Q: A tyrosine on a loop of the target, a bacterial methylmalonyl-CoA epimerase, lies against this 91-residue minibinder. What surrounds it in these two sequences?

Target: MIDSSKISHIGIAVSNLDTAIRTYETLGFQVEKIEKVSDMDVRIAFLPMGNTRIELLEPLSRESVIAKFIEKKGEGVHHICVEVKDIHKALQELKDQKFNLVYETPKHGAENTLVSFVHPKSTHGVLIELCQKL

Starting binder: GEEEEEEQAYAIARALKQAARELDSLRLKVLDLLEESGGKDKFLKALDRALKAAIKAVYKRMRRHIKKHPEVEDEFAKYLLIMAYFDDDDQ

A model of the two together, with the target as the first chain:
């Protein structure tokens, strides 16, 4: 069993960020910040609530991972991020249990993290991001 | 030697990425033409399906390339994420 501590965030793919922000503000969220992530061709609104946050993800190009997701699945939850203490150990345990992983080796993520992903076919349709703070 | 093999692995990875980008660019143009035609043009629909299949073939080649050369995985990171939701047809 991997050693996970909390849900870091839930990433939600949306076609229009301004519209989505208004929807989530009506639900009681407040936007903390909006960032453009050029590497991913996305604009992200960060909406904290309690010990976790919603990230609204707007694609900035049709080539974006998020644009491709919306084309295939529509708007909705793209991924759930779970914080882990040791991502290398977590990935090895998941491999030993025959989970499908998107990356075999962790990649550098935002805010000084290591990240990888568990494939949706191992999780009943949800892309699970694993992140370790460095 | 080992360094030359690694250089060739990255060159192939770059070529596969370029192929994926060019096929995707062409597919996006086809989708634009389909929209202009009201989505009814049978040839453009068939072309869209053929381009999707070609893109999937490039993705499969990327996966095989990673198995042989794990060091290039980072080059394909974006496409591996796209494949996670694209590959319901990968069975």
């Amino acid at each position: 069993m991997i050693d996970s501590s909390k849900i870091s965030h839930i990433g939600i793919a949306v076609s229009n960020l301004d519209t989505a922000i208004r929807t989530y503000e009506t639900l009681g969220f407040q936007v903390e910040k909006i960032e453009k992530v050029s590497d991913m061709d996305v604009r992200i609104a960060f909406l904290p609530m309690g010990n976790t946050r919603i990230e609204l993800l707007e694609p900035l190009s049709r080539e974006s991972v998020i644009a491709k997701f919306i084309e295939k699945k529509g708007e909705g939850v793209h991924h759930i991020c779970v914080e882990v203490k040791d991502i290398h150990k977590a990935l090895q345990e998941l491999k030993d249990q025959k989970f499908n992983l998107v990356y075999e080796t962790p990649k550098h993520g935002a805010e000084n993290t290591l990240v990888s992903f568990v494939h949706p076919k191992s999780t009943h349709g949800v892309l699970i991001e694993l992140c370790q703070k460095l | 030697g080992e360094e030359e093999e690694e250089e060739q692995a990255y060159a192939i990875a770059r070529a596969l990425k370029q192929a994926a980008r060019e096929l995707d660019s062409l597919r996006l143009k086809v989708l634009d033409l389909l929209e202009e035609s009201g989505g009814k043009d049978k040839f453009l629909k068939a072309l869209d399906r053929a381009l999707k299949a070609a893109i999937k073939a490039v993705y499969k080649r990327m996966r095989r390339h990673i198995k042989k050369h794990p060091e290039v995985e980072d080059e394909f990171a974006k496409y591996l994420l796209i494949m996670a939701y694209f590959d319901d047809d990968d069975q």

A: The structures and effects here are all predictions, with no binding measurements behind them. The binder's third helix runs past that residue, the target's Tyr103, and across a nonpolar patch including Val65, Phe69 and Leu127. Its first helix faces the target's charged Arg62, Lys68 and Glu71.

Q: The first round gives the binder lysine in place of Leu31, valine in place of Ala84 and phenylalanine in place of Tyr85. What happens?

A: It comes out ahead in the prediction and becomes the best design so far. Lys31 pairs with the target's Glu71, replacing a salt bridge from the binder's Arg27. Val84 rests against the target's Val102, His119 and Pro120, which alanine only grazes. Phe85 gives up tyrosine's backbone hydrogen bonds but stays against the target's Phe69, Pro120 and Leu127. This round cannot separate their contributions.

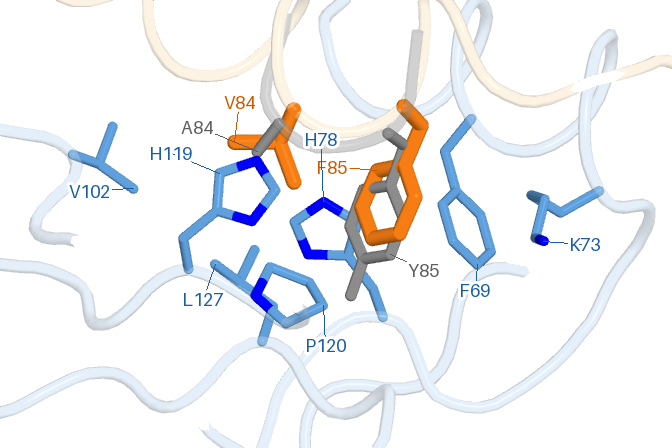
Phenylalanine in place of Tyr85 and valine in place of Ala84, with old side chains gray, new ones orange and target residues, including Phe69, Val102 and Pro120, blue. Here and below, any dashes link polar atoms that lie close in one sampled model; a bond that most other predictions lack is treated as absent in the text.

Q: What about proline in place of the binder's Ala77?

A: A large predicted loss. Ala77, in the third helix, touches the target's Tyr103 and hydrogen-bonds to it through its own backbone. With proline, no reliable pose emerges. Proline lacks a backbone NH and strains helices, so it probably distorts this stretch.

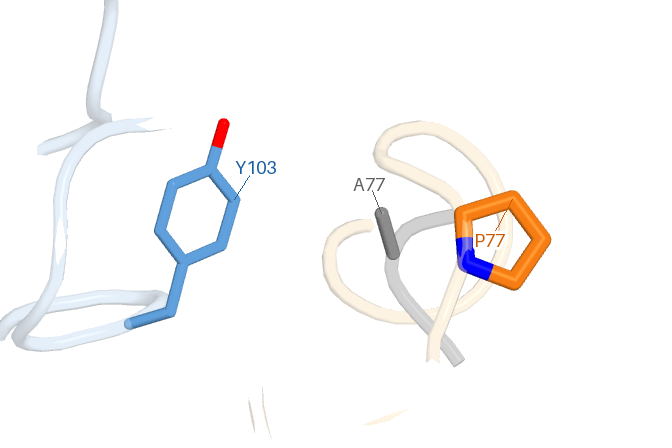
Proline in place of Ala77, beside the target's Tyr103.

Q: Suppose the binder takes alanine in place of Ser25, alanine in place of Val84 and tyrosine in place of Phe85?

A: It is predicted to bind worse. Position 25 has no lasting contact either way. Tyr85 regains a hydrogen bond to the backbone of the target's His78, but Ala84 keeps only Pro120, losing Val102 and His119. That thinner packing is a plausible cause, though it is not isolated.

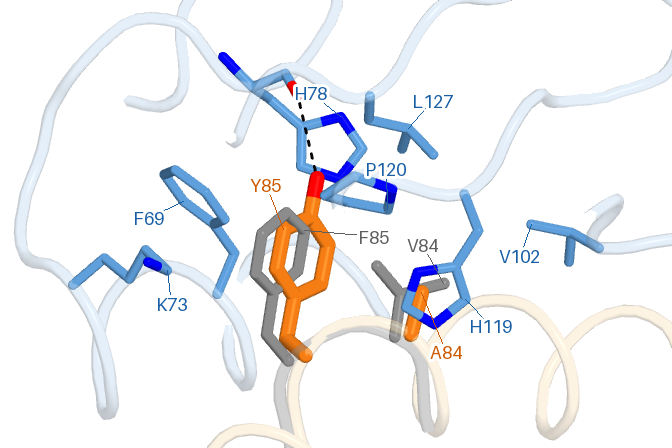
Tyrosine in place of Phe85 and alanine in place of Val84, near the target's His78, Val102, His119 and Pro120.

Q: And arginine in place of the binder's Ser25, alone?

A: The prediction is essentially unchanged. Neither side chain engages the target from this spot on the first helix, so Ser25 stays.

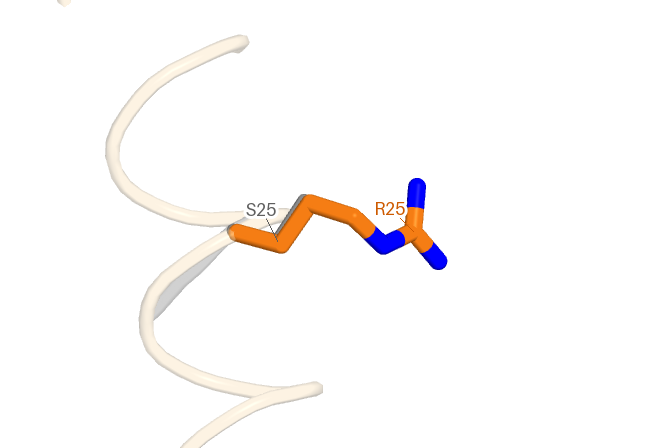
Arginine in place of Ser25, with no target residue near enough to draw.

Q: How does isoleucine in place of the binder's Leu28 fare?

A: It comes out about level. Both isomers lean on the target's Arg62 from the first helix, and their different branching seems to matter little. Leucine remains.

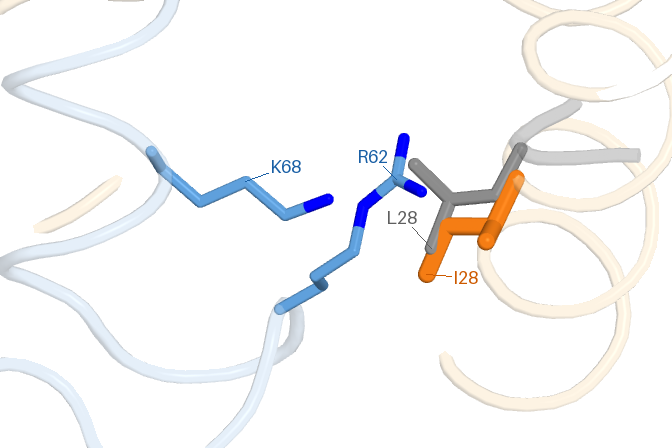
Isoleucine in place of Leu28, with the target's Arg62 and Lys68.

Q: This round gives the binder asparagine in place of Asp24, arginine in place of Asp32 and leucine in place of Phe86. The result?

A: The modelled interaction gets much weaker. Asp24 and Asp32 lose their salt bridges to the target's Lys68 and Arg62. The binder's Leu28 contact and Lys31 salt bridge go too, while Leu86 settles against the target's Lys72. Removing acids opposite basic residues probably loosens the first helix, though no single change can be blamed.

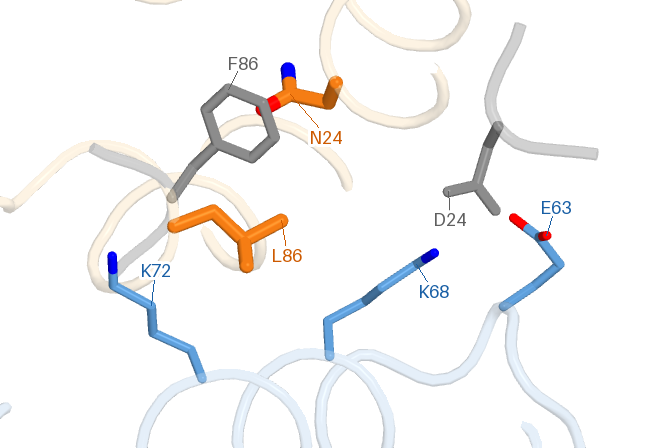
Leucine in place of Phe86 and asparagine in place of Asp24, with the target's Glu63, Lys68 and Lys72.

Q: What if the binder has tyrosine in place of Asp32, tryptophan in place of Glu73 and leucine in place of Ile82?

A: It falls far behind in the prediction. Glu73, in the third helix, pairs with the target's Lys107 and hydrogen-bonds to the backbone of Glu104 and Thr105. Tryptophan lies against that region but makes none of those bonds. Tyr32 drops the salt bridge to the target's Arg62, while Leu82 keeps isoleucine's contacts with Val65 and Lys68. The missing polar bonds are the likely cost.

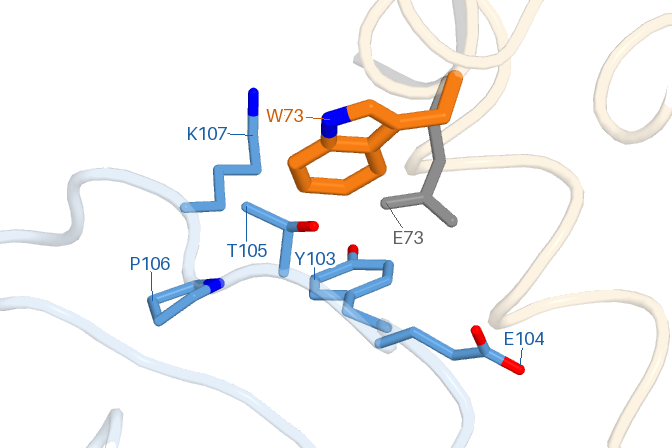
Tryptophan in place of Glu73, along the target's Tyr103 to Lys107.

Q: What does methionine in place of the binder's Val84 do?

A: That design is expected to be a weaker binder. Methionine trades the target's Val102 for Leu127, and the binder's neighboring Phe85 loses touch with Pro120 and Leu127. The longer side chain appears to crowd the ring out.

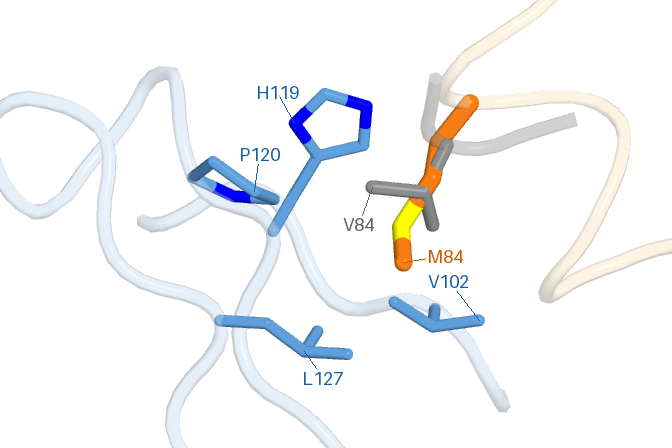
Methionine in place of Val84, among the target's Val102, His119, Pro120 and Leu127.

Q: And glutamate in place of the binder's Leu33?

A: Neither a predicted gain nor a loss. This first-helix position has no persistent target contact with either residue, and leucine is kept.

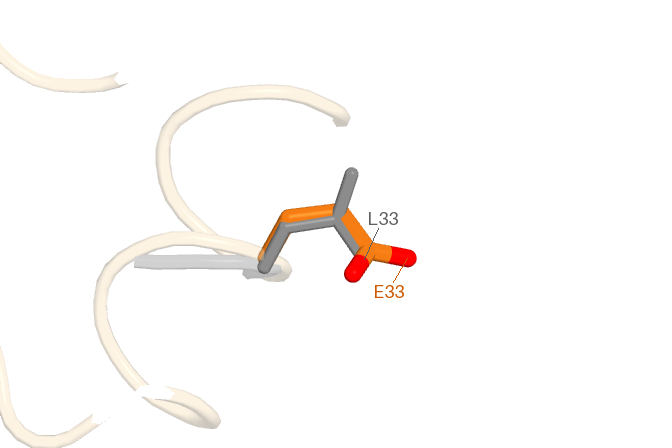
Glutamate in place of Leu33, with no target residue within drawing range.

Q: How about leucine in place of Lys31, methionine in place of Arg61 and tyrosine in place of Phe85 on the binder?

A: It is predicted to bind about as well, so the best design so far stands. The binder's Arg27 takes over the target's Glu71 from Lys31, and position 61, in the second helix, stays off the interface. Tyr85 keeps most of the ring's packing, though not with the target's Leu127, and the binder's Asp88 loses its salt bridge to the target's Lys73. Since two first-round changes are undone at no clear cost, Val84 may be the one that matters most.

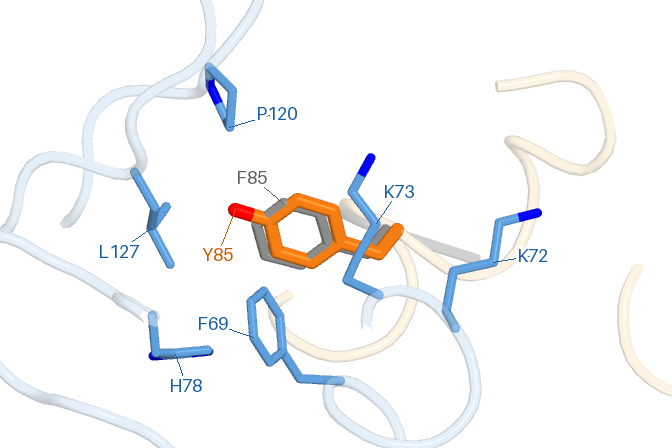
Tyrosine in place of Phe85, near the target's Phe69, Lys73, Pro120 and Leu127.

Q: Now the binder gets arginine in place of Glu73, valine in place of Ala77 and alanine in place of Leu80. How does it do?

A: It is expected to be a much weaker binder. Arg73 pairs with the target's Glu104, abandoning Lys107 and the backbone hydrogen bonds. Val77 still touches the target's Tyr103 but loses the hydrogen bond, and Ala80 no longer reaches that ring. One new salt bridge apparently cannot offset these combined losses.

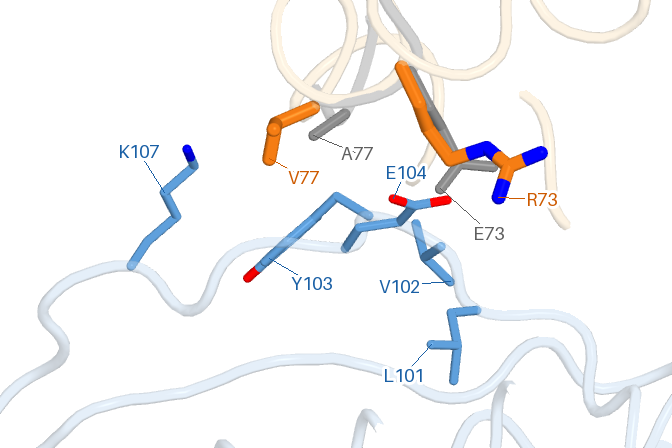
Arginine in place of Glu73 and valine in place of Ala77, with the old binder laid onto the new pose near the target's Tyr103, Glu104 and Lys107.

Q: What follows from valine in place of Leu28, arginine in place of Lys78 and leucine in place of Phe85 in the binder?

A: The modelled interaction gets weaker. Val28 still meets the target's Arg62. Arg78 leaves the backbone of the target's Glu63 for Asp39 and Asp41. Leu85 shifts toward the target's Lys68 and Lys72, losing Pro120 and Leu127, and the binder's Asp87 gains a hydrogen bond to the target's His119. Leucine may fill the patch less well than a ring, but Arg78 could also be responsible.

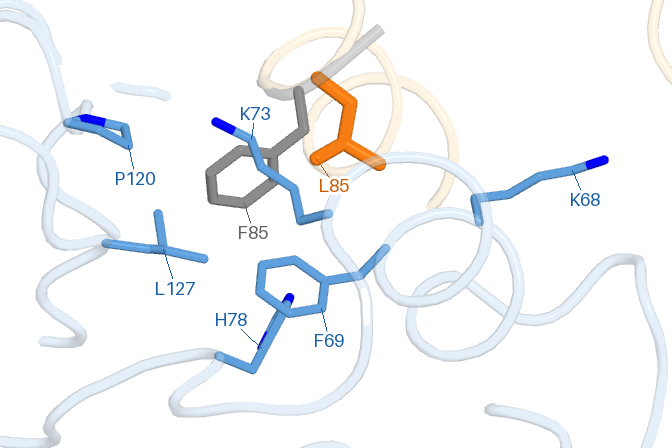
Leucine in place of Phe85, with the target's Lys68, Phe69, Pro120 and Leu127.

Q: And a binder with tyrosine in place of Asp74, tryptophan in place of Leu80 and glutamine in place of Asp90?

A: The predicted loss is large. Tyr74 exchanges a salt bridge with the target's Lys107 for a hydrogen bond to the backbone of His108. Trp80 spreads onto the target's Val102 as well as Tyr103, while Gln90 only skims the surface. The binder's Glu73 loses its hydrogen bonds to the target's backbone, so the bulky rings may be displacing it.

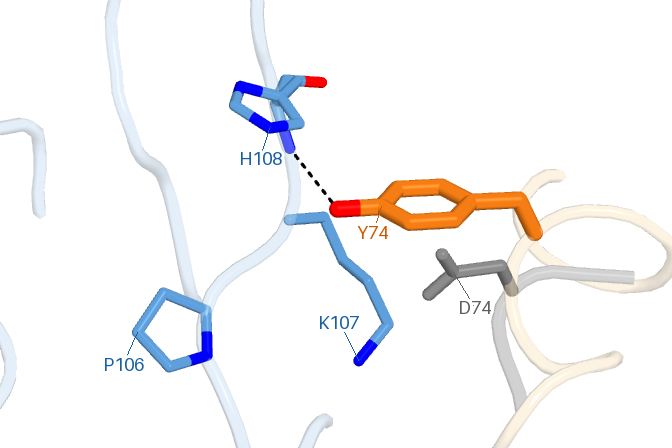
Tyrosine in place of Asp74, beside the target's Pro106, Lys107 and His108.

Q: What about methionine in place of the binder's Asp87?

A: This is predicted to bind better and becomes the best design so far. Asp87, late in the third helix, only brushes the target's Lys72, and methionine has no lasting contact, so the contacts do not explain the gain. Methionine may favor the helix or ease repulsion in the binder's acidic tail.

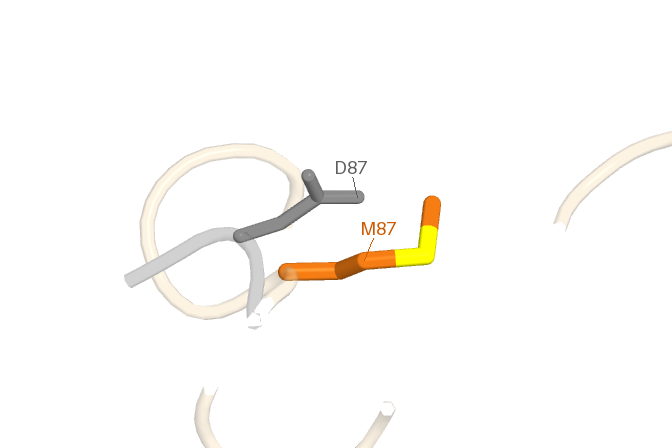
Methionine in place of Asp87, with no target residue close enough to show.

Q: With Met87 present, how does proline in place of the binder's Ala77 fare?

A: It comes out far behind in the prediction. Again no dependable pose replaces the one where alanine touches and hydrogen-bonds to the target's Tyr103, consistent with a need for regular backbone here.

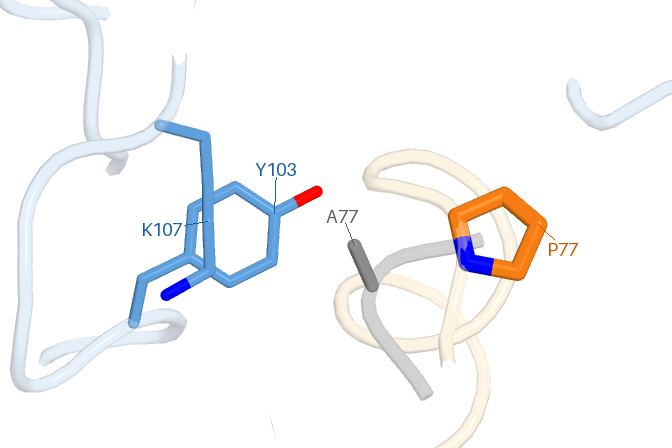
Proline in place of Ala77, with the variant laid onto the earlier design's pose near the target's Tyr103 and Lys107.

Q: And glutamate in place of the binder's Asp24?

A: A predicted loss. Aspartate forms a salt bridge with the target's Lys68, despite sitting near its like-charged Glu63, whereas glutamate hardly reaches Lys68. The charge is the same, so the extra carbon probably misplaces it.

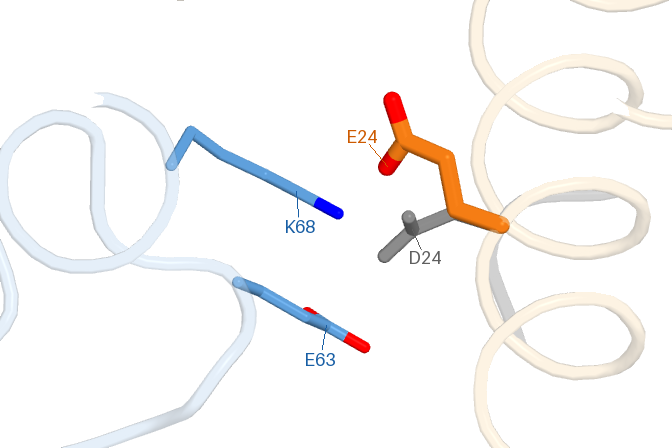
Glutamate in place of Asp24, near the target's Glu63 and Lys68.

Q: What does lysine in place of the binder's Ala53 bring?

A: The modelled interaction holds roughly steady, and alanine stays. This second-helix position has no regular target contact. The binder's Glu73 adds a hydrogen bond to the target's Thr105, without evident benefit.

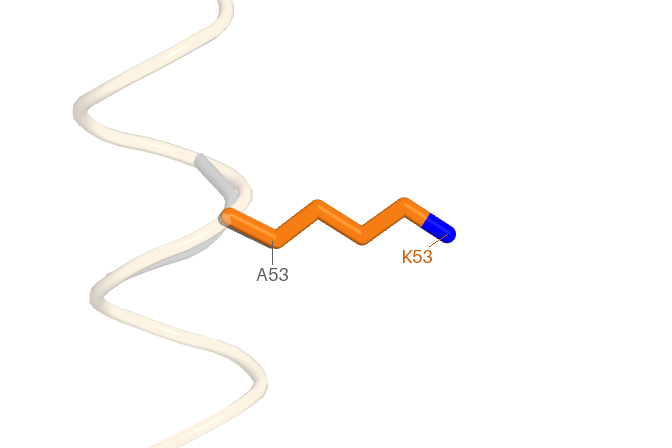
Lysine in place of Ala53, with no target residue near enough to appear.

Q: How about tyrosine in place of the binder's Leu80?

A: It is predicted to bind far worse. Tyrosine keeps the target's Tyr103 and adds Val102, and the binder's Glu73 gains a hydrogen bond to the target's Thr105, so the contacts offer no clear cause. Together with the tryptophan round, this suggests an aromatic ring fits poorly here.

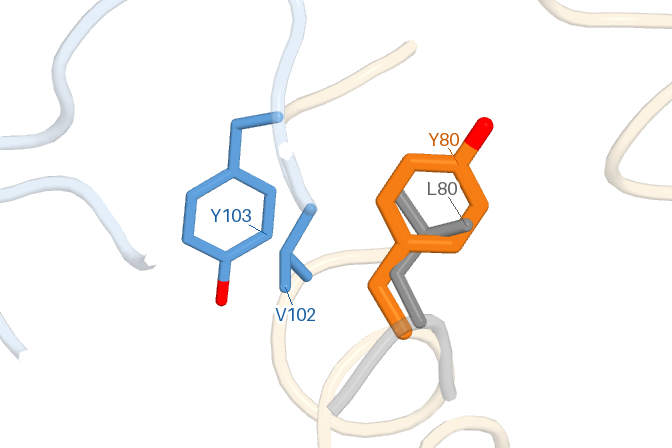
Tyrosine in place of Leu80, with the target's Val102 and Tyr103.

Q: Which design is best overall?

A: The one carrying Lys31, Val84, Phe85 and Met87. It is expected to be a much stronger binder than the start, and its interface is predicted with confidence.

Its sequence: GEEEEEEQAYAIARALKQAARELDSLRLKVKDLLEESGGKDKFLKALDRALKAAIKAVYKRMRRHIKKHPEVEDEFAKYLLIMVFFMDDDQ

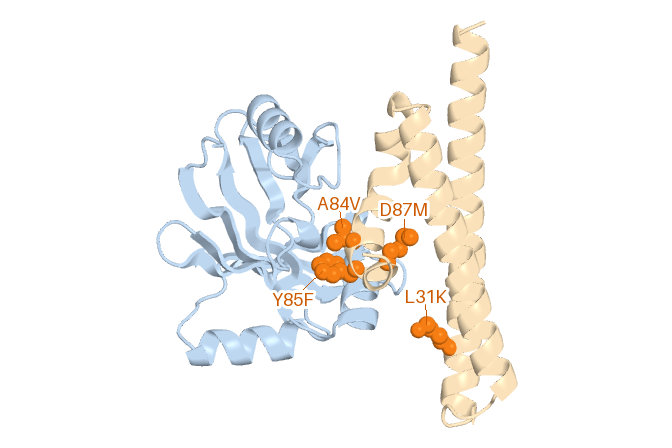
The whole final complex, with the target pale blue, the binder pale orange and side chains that differ from the start as orange spheres.

Q: So what does this target want from a binder?

A: The predictions favor a third helix with acids at 73 and 74 facing the target's Lys107, and alanine at 77 and leucine at 80 against its Tyr103. Along the nonpolar patch, they favor compact valine at 84 and phenylalanine or tyrosine at 85, beside the binder's Leu81 and Ile82. Methionine is preferred to aspartate at 87, for unclear reasons.

On the first helix, they favor aspartates at 24 and 32 for the target's Lys68 and Arg62, leucine or isoleucine at 28, and a basic residue within reach of its Glu71. Binder positions 25, 33 and 53 look tolerant.

They argue against proline at 77, aromatic rings at 80, methionine at 84 and glutamate at 24. Replacing the acids at 32, 73 or 74 also looks costly, though that evidence comes only from combined changes.